User: The target is the carrier domain-containing protein from Psychrobacter.

Target sequence: MTHEKIMKLVANTIEETFMVDATEVTRDTVAIDISGWDSLSHTILLSNIEDQLDQTLDLEELDFKNVGDLVDFIIKQVNSSL

Starting nanobody, numbered sequentially: QVQLVETGGGLVQAGGSLRLSCATSGFTISKNITGWYRQAPGKERELVASITRRGRIGYADSVKGRFTISRDNAKNTISLEMNSLKPDDTAVYYCNIADPGGRLPHNWGQGTQVTVSS

Computed backbone of the complex, before any changes:
Amino acid sequence: MTHEKIMKLVANTIEETFMVDATEVTRDTVAIDISGWDSLSHTILLSNIEDQLDQTLDLEELDFKNVGDLVDFIIKQVNSSL
Amino acid sequence: QVQLVETGGGLVQAGGSLRLSCATSGFTISKNITGWYRQAPGKERELVASITRRGRIGYADSVKGRFTISRDNAKNTISLEMNSLKPDDTAVYYCNIADPGGRLPHNWGQGTQVTVSS
């Protein structure tokens, strides 16, 4: 899967989870920019991403600065599972 | 008909423990993101624990390490084990579908009162 496909999947999942406009989500977006994104709802977001990927993610690295870091983590994990 | 029946609340001393239970009918808990909310007097209802379709669990920072959510898919029940209770945990506790975006209508049960005395 490409960066573009994963970025789009993540942005759409953020839209569905937090009711925000996916077109406003960029690699530089941080959780504080999105109302309702806290440590608890982050777990819900990650599970929703797993549902879209149909793949369980290893979440041991939870210190993401922004959406771009999250996308890069997912790409690494998806590619290593192939 | 969706029905949610919360039980297990009560009066307990600070530092004590309680176990809440939620009997659900009219939907399948394993096919939904579910959780426990609480509402203290004069405050808005807040999500404190959730369990996702894939079994991933999350907690609000205020209860992390003290509360444990679980579910029994065969019995269609959700539980909340509460340890090291504090007066600030005093609230009515409700189970429901967990919806951090607030986009879905909820069918609330009566809730169960938890009162933690100092």
């Amino acid at each position: 899967m490409t960066h573009e496909k994963i970025m789009k999947l993540v942005a759409n999942t953020i839209e569905e989870t937090f009711m925000v406009d996916a077109t406003e989500v960029t690699r530089d977006t941080v959780a504080i920019d999105i109302s309702g994104w806290d440590s608890l709802s982050h777990t819900i977001l990650l599970s929703n991403i797993e549902d879209q990927l149909d793949q369980t993610l290893d979440l041991e690295e939870l210190d993401f600065k922004n959406v771009g870091d999250l996308v890069d983590f997912i790409i690494k994990q998806v590619n290593s599972s192939l | 008909q969706v029905q949610l029946v919360e039980t297990g609340g009560g009066l307990v001393q600070a530092g004590g423990s309680l176990r809440l239970s939620c009997a659900t009918s009219g939907f399948t808990i394993s096919k939904n993101i579910t959780g426990w909310y609480r509402q203290a007097p004069g405050k808005e209802r807040e999500l404190v624990a959730s369990i996702t379709r894939r079994g991933r669990i999350g907690y609000a920072d205020s209860v992390k390490g003290r509360f444990t959510i679980s579910r029994d898919n065969a019995k269609n029940t959700i539980s909340l084990e509460m340890n090291s209770l504090k007066p600030d945990d005093t609230a009515v506790y409700y189970c429901n579908i967990a919806d951090p975006g607030g986009r879905l209508p909820h069918n609330w049960g009566q809730g169960t009162q938890v009162t933690v005395s100092s």

Reply: All structures and binding effects here are computational predictions, with no experimental measurements behind them.

User: What happens in the first step, changing the binder's alanine 98 to tryptophan, in CDR3?

Reply: It is predicted to bind far better. Ala98 only grazes the target's Ile44, whereas Trp98 packs against both Ile44 and Thr17, probably filling space that a methyl group leaves empty. The binder's Pro100 gives up its contact with Ile44, and its Arg54 trades a salt bridge with the target's Asp54 for packing on Asp51. This becomes the current lead.

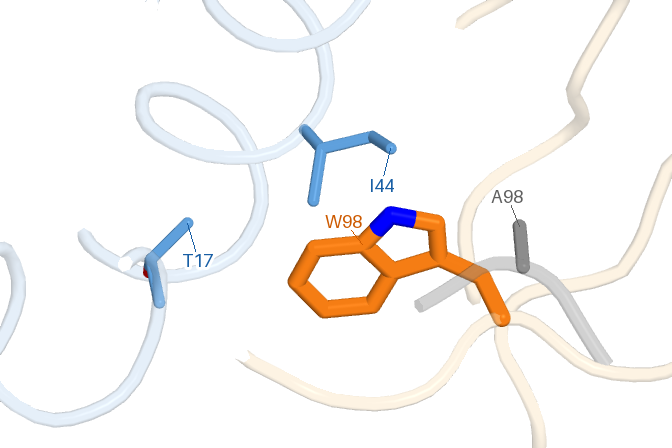
Alanine 98 to tryptophan, with the old side chain gray, the new one orange and the target's Thr17 and Ile44 blue. Throughout, dashed lines are the polar contacts of just the one model drawn; only those that persist from model to model count as bonds in the text.

User: What about arginine 56 to glutamate, in CDR2?

Reply: That gives a large predicted loss. Arg56 forms a salt bridge with the target's Glu50, hydrogen-bonds to the Leu57 backbone and lies against Ser47, Glu50 and Leu59. The variant cannot be placed reliably, plausibly because glutamate would put like charges face to face.

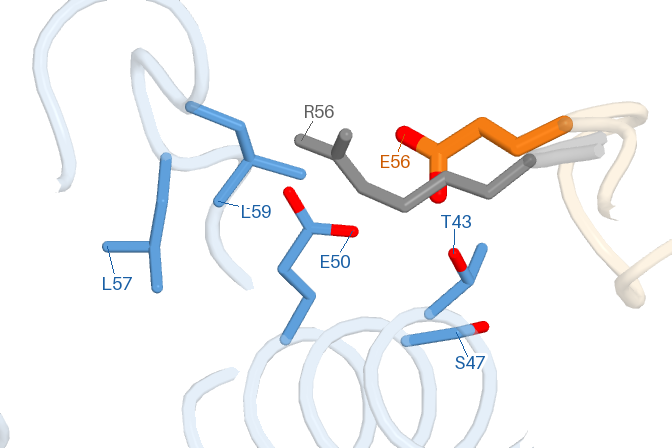
Arginine 56 to glutamate, with the target's Ser47, Glu50, Leu57 and Leu59.

User: And proline 100 to tyrosine, in CDR3?

Reply: This is predicted to weaken binding greatly. Pro100 rests on the target's Met19, while the tyrosine variant has no dependable binding position. Proline's compact, rigid ring may hold the loop in a shape that tyrosine does not support.

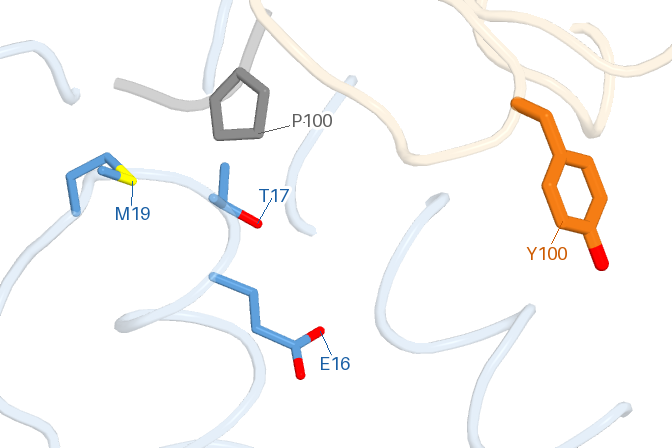
Proline 100 to tyrosine, laid onto the earlier design's pose, with the target's Glu16, Thr17 and Met19.

User: Suppose CDR3 takes both glycine 101 to glutamine and arginine 103 to lysine?

Reply: The pair is predicted to bind much worse. Gly101 makes a backbone-to-backbone hydrogen bond with the target's Thr17; Gln101 instead bonds to the Glu16 backbone and packs on Met19. Arg103 brushes Met19, but Lys103 makes no lasting contact, and the binder's Arg56 comes off the target's Ser47. This step cannot divide the cost between the changes.

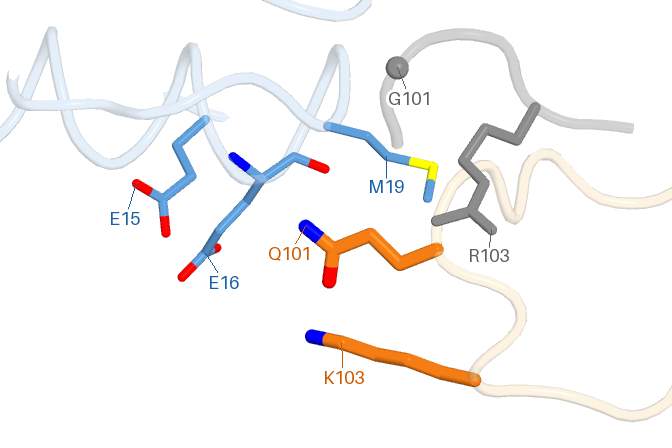
Glycine 101 to glutamine and arginine 103 to lysine, with the old binder laid onto the new pose and the target's Glu15, Glu16 and Met19.

User: How do serine 50 to lysine and arginine 56 to serine fare together in CDR2?

Reply: The predicted loss is large, and the complex becomes too uncertain to read contacts from. Ser50 lightly touches the target's Leu40 and Ile44, a nonpolar patch that may not suit lysine. Ser56 lacks the charge and reach that arginine offers the target's Glu50. Either change could be responsible, or both.

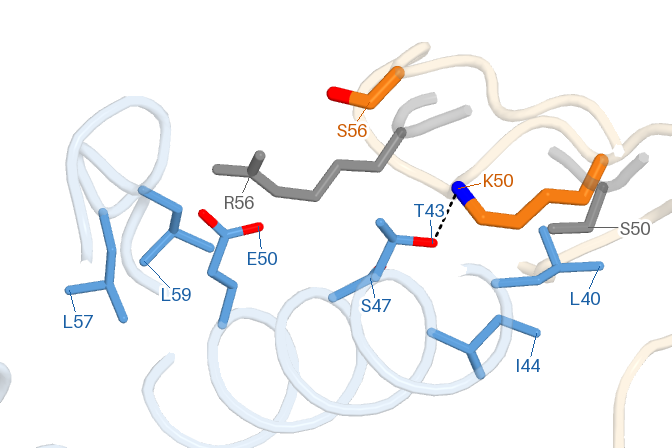
Serine 50 to lysine and arginine 56 to serine, with target residues including Leu40, Ile44 and Glu50.

User: What does isoleucine 57 to leucine do, also in CDR2?

Reply: Predicted binding is essentially unchanged. Both side chains just skim the target's Thr43, so their different branching probably matters little. The current lead keeps isoleucine.

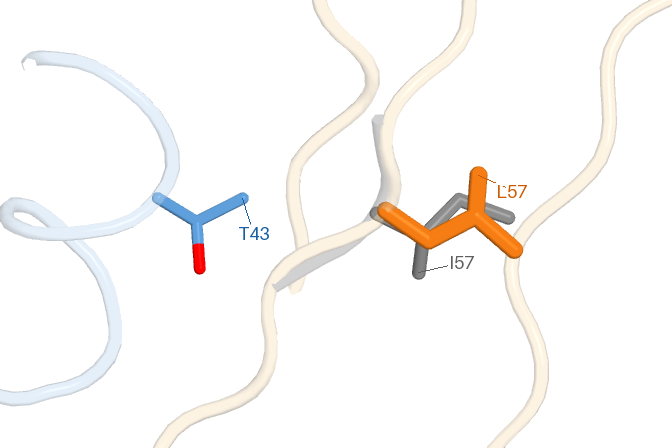
Isoleucine 57 to leucine, with the target's Thr43.

User: And glycine 102 to proline, in CDR3?

Reply: It is predicted to bind worse. Neither residue stays in contact with the target, though the binder's Arg54 swaps its packing on the target's Asp51 for a salt bridge with Asp54. The contacts offer no clear cause; proline may restrict a backbone that needs glycine's freedom.

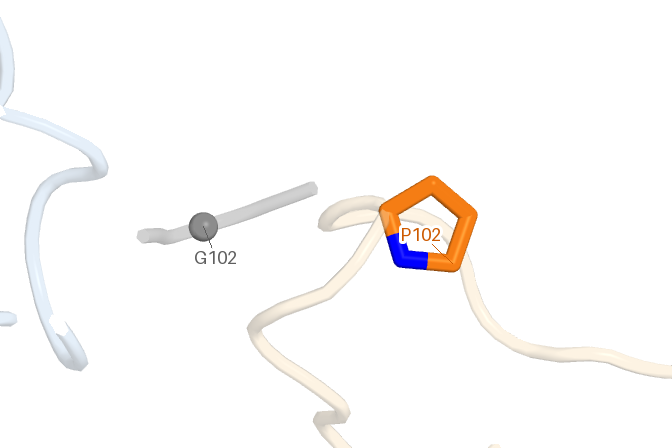
Glycine 102 to proline, with the old binder laid onto the new pose and no target residue close enough to draw.

User: What comes of isoleucine 29 to valine, in CDR1?

Reply: A large predicted loss, with no trustworthy placement for the variant. Ile29 has no persistent target contact, so the interface does not explain this. It may support CDR1 from within, where even a missing carbon could matter.

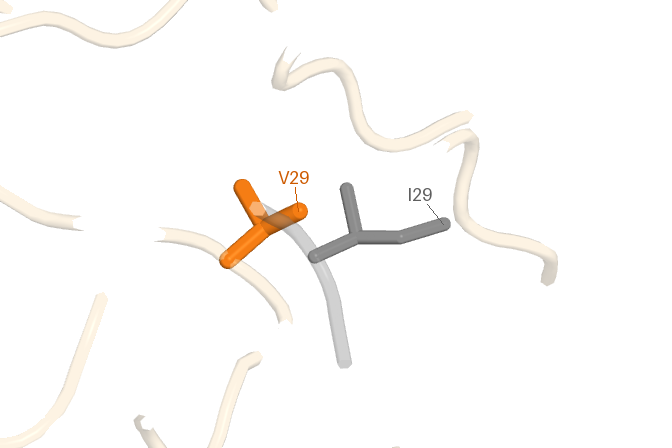
Isoleucine 29 to valine, with no target residue close enough to draw.

User: Take arginine 54 to glutamine with isoleucine 57 to glutamate, both in CDR2.

Reply: Together they are predicted to weaken binding sharply, and the binding position becomes uncertain. Arg54 packs and forms salt bridges with the target's Glu50 and Asp51, and hydrogen-bonds to Thr56; Ile57 only grazes Thr43. Removing a positive charge and adding a negative one probably both suit this acidic surface poorly, but their effects are not separated.

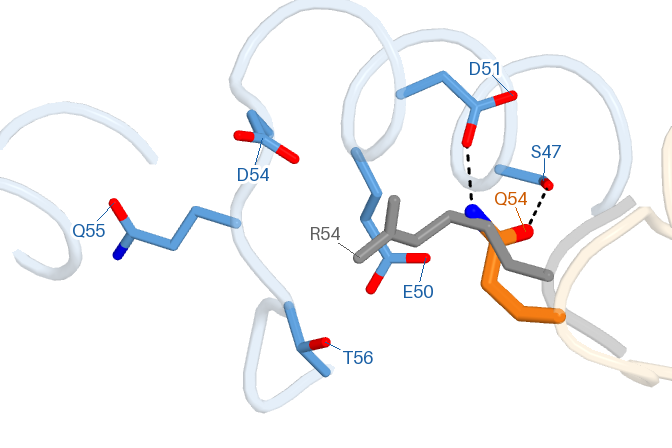
Arginine 54 to glutamine, with target residues including Glu50, Asp51, Asp54 and Thr56.

User: What about arginine 53 to serine, in the same loop?

Reply: It is predicted to bind far worse. Arg53 hydrogen-bonds to the target's Asn48 and forms a salt bridge with Asp51. Short, neutral serine is unlikely to replace these, which may be why the variant has no convincing position on the target.

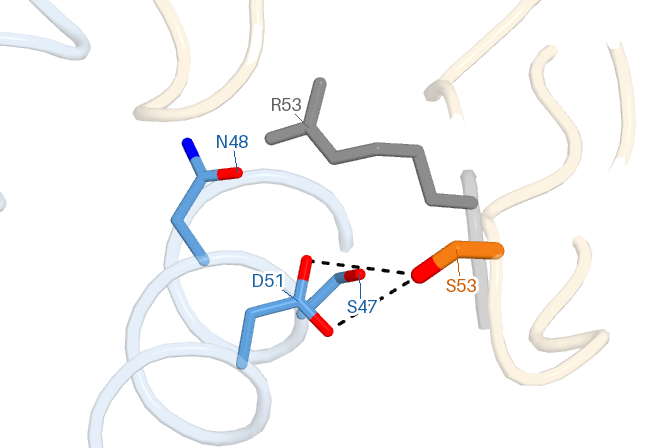
Arginine 53 to serine, with the target's Ser47, Asn48 and Asp51.

User: How does proline 100 to glycine turn out in CDR3?

Reply: It is predicted to weaken binding. Packing on the target's Met19 gives way to a hydrogen bond from the Gly100 backbone to Asn48, and the binder's Gly102 gains a backbone bond with the target's Glu16. Meanwhile the binder's Ile33 and Thr52 leave the target's Ile44, and Arg53 loses its bond to Asn48. As with tyrosine, losing proline's rigidity may unsettle the fit.

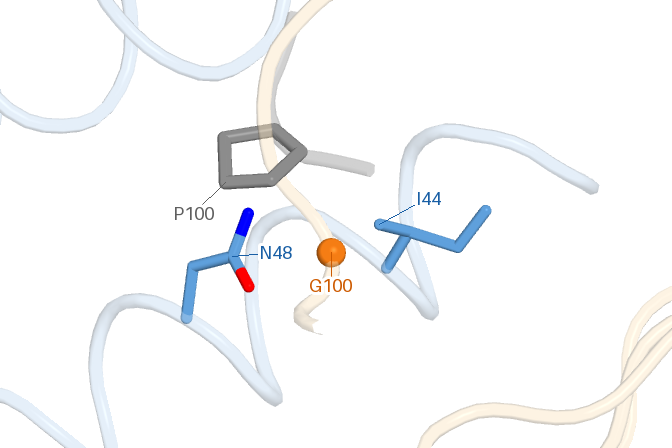
Proline 100 to glycine, with the old binder laid onto the new pose and the target's Ile44 and Asn48.

User: And threonine 34 to methionine in CDR1, with aspartate 99 to serine in CDR3?

Reply: This pair brings a predicted gain. Neither position holds a steady target contact before or after, but the binder's Arg103 now packs against the target's Met19. Methionine might improve internal packing, and removing aspartate might ease repulsion from an acidic target, though neither can be credited alone. Both join Trp98 in the current lead.

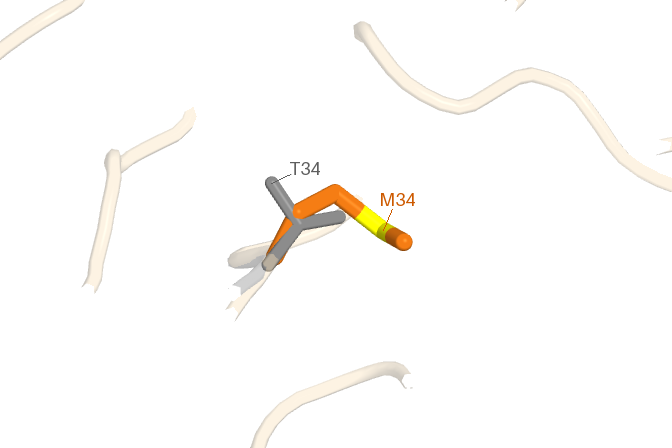
Threonine 34 to methionine, with no target residue close enough to draw.

User: On that design, what does glycine 101 to glutamine do by itself?

Reply: It is predicted to bind worse. The backbone bond with the target's Thr17 disappears, and Gln101 only brushes Met19. The binder's Arg54 loses its salt bridge with the target's Glu50 and its packing on Asp51, gaining a bond to the Glu50 backbone and a salt bridge with Asp54. A side chain here may keep the loop from approaching Thr17 closely.

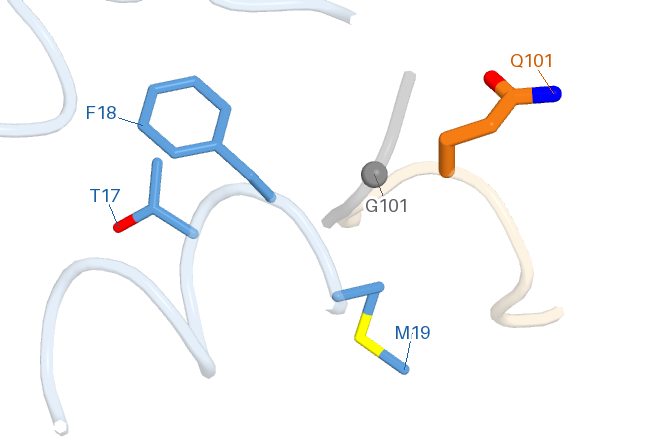
Glycine 101 to glutamine, with the target's Thr17, Phe18 and Met19.

User: What about glycine 101 to serine?

Reply: This too is a predicted loss. Ser101 lacks the bond to the target's Thr17 and hardly reaches Met19. The binder also loses Thr52's packing on Ile44, Arg54's salt bridge with Glu50 and Arg103's packing on Met19. Even a small side chain seems to disturb the fit.

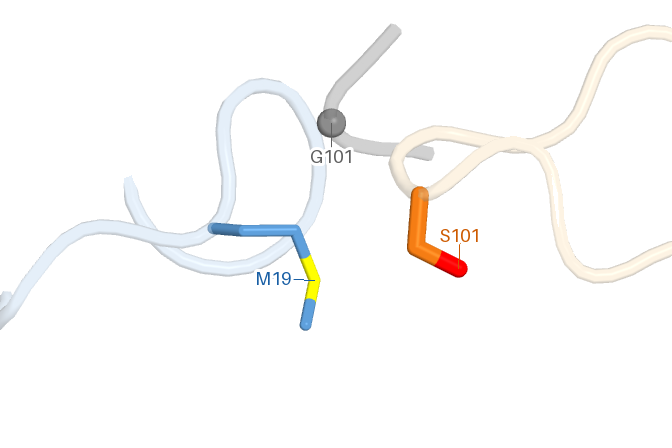
Glycine 101 to serine, with the old binder laid onto the new pose and the target's Met19.

User: And arginine 54 to valine combined with glycine 101 to serine?

Reply: That is predicted to bind much worse. Val54 merely grazes the target's Glu50, without arginine's salt bridges or hydrogen bond, and Ser101 has no stable contact. The binder's Thr52 stops packing on the target's Ile44, as does Arg56 on Ser47 and Glu50. Since the serine alone costs less, valine appears to add a penalty, probably by leaving the acidic patch without a partner.

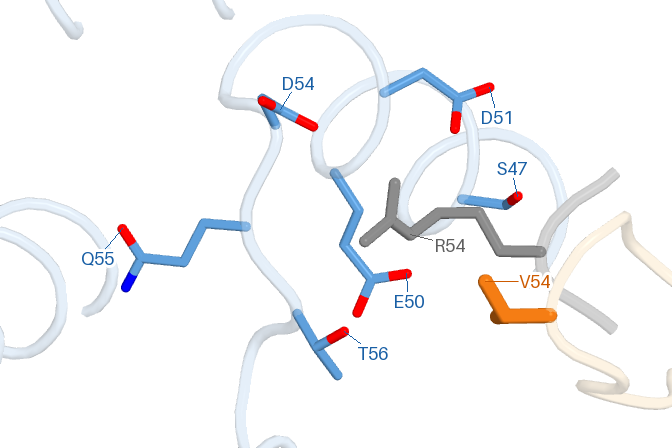
Arginine 54 to valine, with target residues including Glu50, Asp51 and Thr56.

User: What happens with glycine 101 to tryptophan?

Reply: Binding is predicted to weaken greatly. The bond to the target's Thr17 is again absent, and the ring only skims Met19. The binder's Thr52 leaves Ile44, and its Arg54 loses the Glu50 salt bridge and Asp51 packing. New target contacts, from Arg54 to Asp54 and Arg56 to Thr43, do not compensate. Every replacement tried suggests that this position suits glycine's small, flexible backbone.

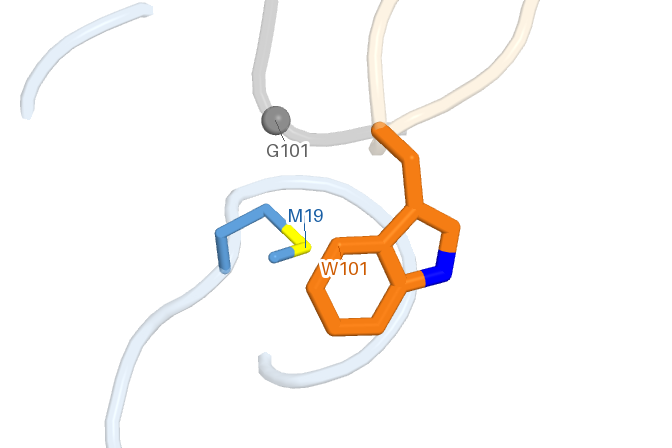
Glycine 101 to tryptophan, with the old binder laid onto the new pose and the target's Met19.

User: How about arginine 56 to phenylalanine in CDR2, with arginine 103 to isoleucine in CDR3?

Reply: The result is a large predicted loss. Phe56 packs broadly on the target's Thr43, Leu46, Ser47, Glu50 and Leu59, but lacks arginine's salt bridge with Glu50 and its bond to the Leu57 backbone. Ile103 packs on Met19 as arginine does. Wider packing may not make up for lost polar bonds and positive charge, though neither change is isolated.

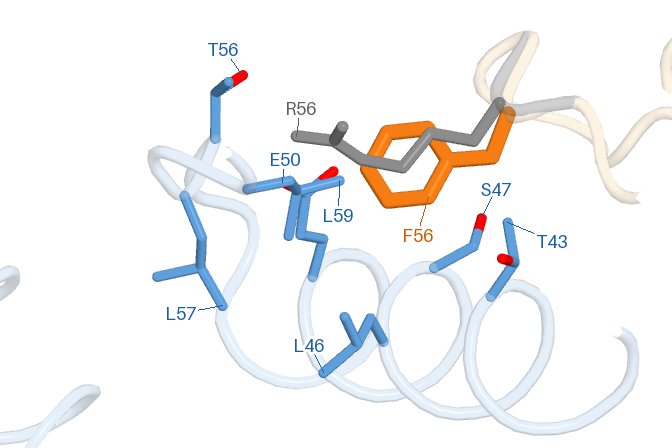
Arginine 56 to phenylalanine, with target residues including Thr43, Leu46, Ser47, Glu50 and Leu59.

User: And tryptophan 98 to glutamine, in CDR3?

Reply: It is predicted to bind far worse, with no reliable arrangement of the complex. Trp98 packs on the target's Thr17 and Ile44. Glutamine, like the original alanine, lacks the broad ring that seems to suit this spot.

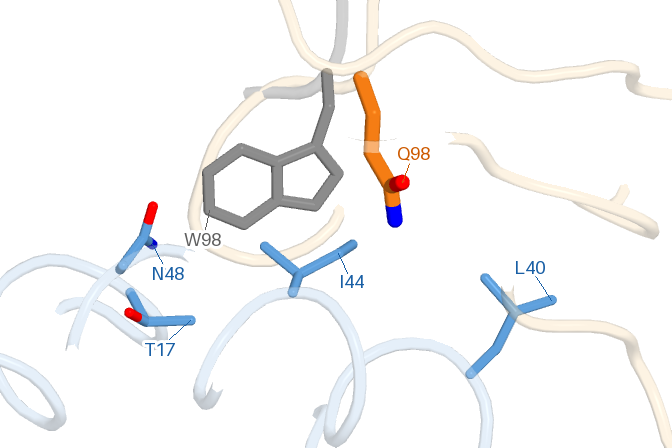
Tryptophan 98 to glutamine, with the target's Thr17, Leu40, Ile44 and Asn48.

User: Which design is best overall, and what does this target want from a binder?

Reply: The best carries alanine 98 to tryptophan, threonine 34 to methionine and aspartate 99 to serine. It is predicted to bind far better than the start, with a confidently modelled interface.

Final sequence: QVQLVETGGGLVQAGGSLRLSCATSGFTISKNIMGWYRQAPGKERELVASITRRGRIGYADSVKGRFTISRDNAKNTISLEMNSLKPDDTAVYYCNIWSPGGRLPHNWGQGTQVTVSS

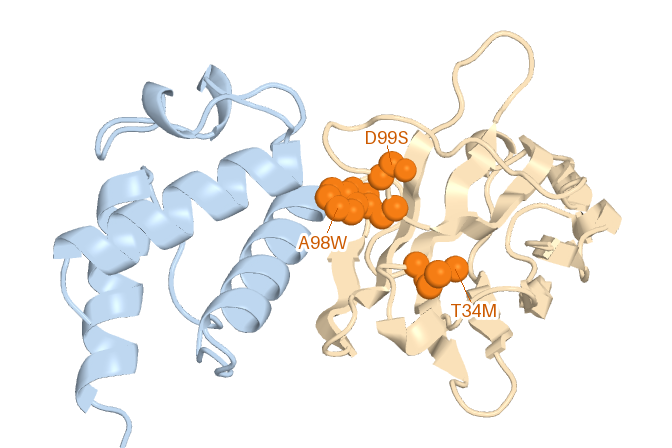
The whole final complex, with the target pale blue, the binder pale orange and side chains that differ from the start as orange spheres.

The predictions favor long, positive side chains in CDR2: Arg53, Arg54 and Arg56 meet the helical stretch carrying the target's Glu50 and Asp51. They also favor a large aromatic ring at binder position 98, against the target's Thr17 and Ile44. CDR3 does best with rigid Pro100 on the target's Met19, Gly101 bonding through its backbone to Thr17, and glycine at 102.

Supporting contacts, never varied directly, come from the binder's Ile33 and Thr52 on the target's Ile44, Thr52 on Ser47, and framework Leu47 and Asp61 on Leu40 and Ser39, respectively. Met34 and Ser99 are favored as a pair, and binder position 57 accepts leucine.

The predictions argue against neutralizing or reversing the CDR2 charges, adding a side chain at binder position 101, replacing Pro100, or shortening Ile29, even though it makes no steady contact with the target.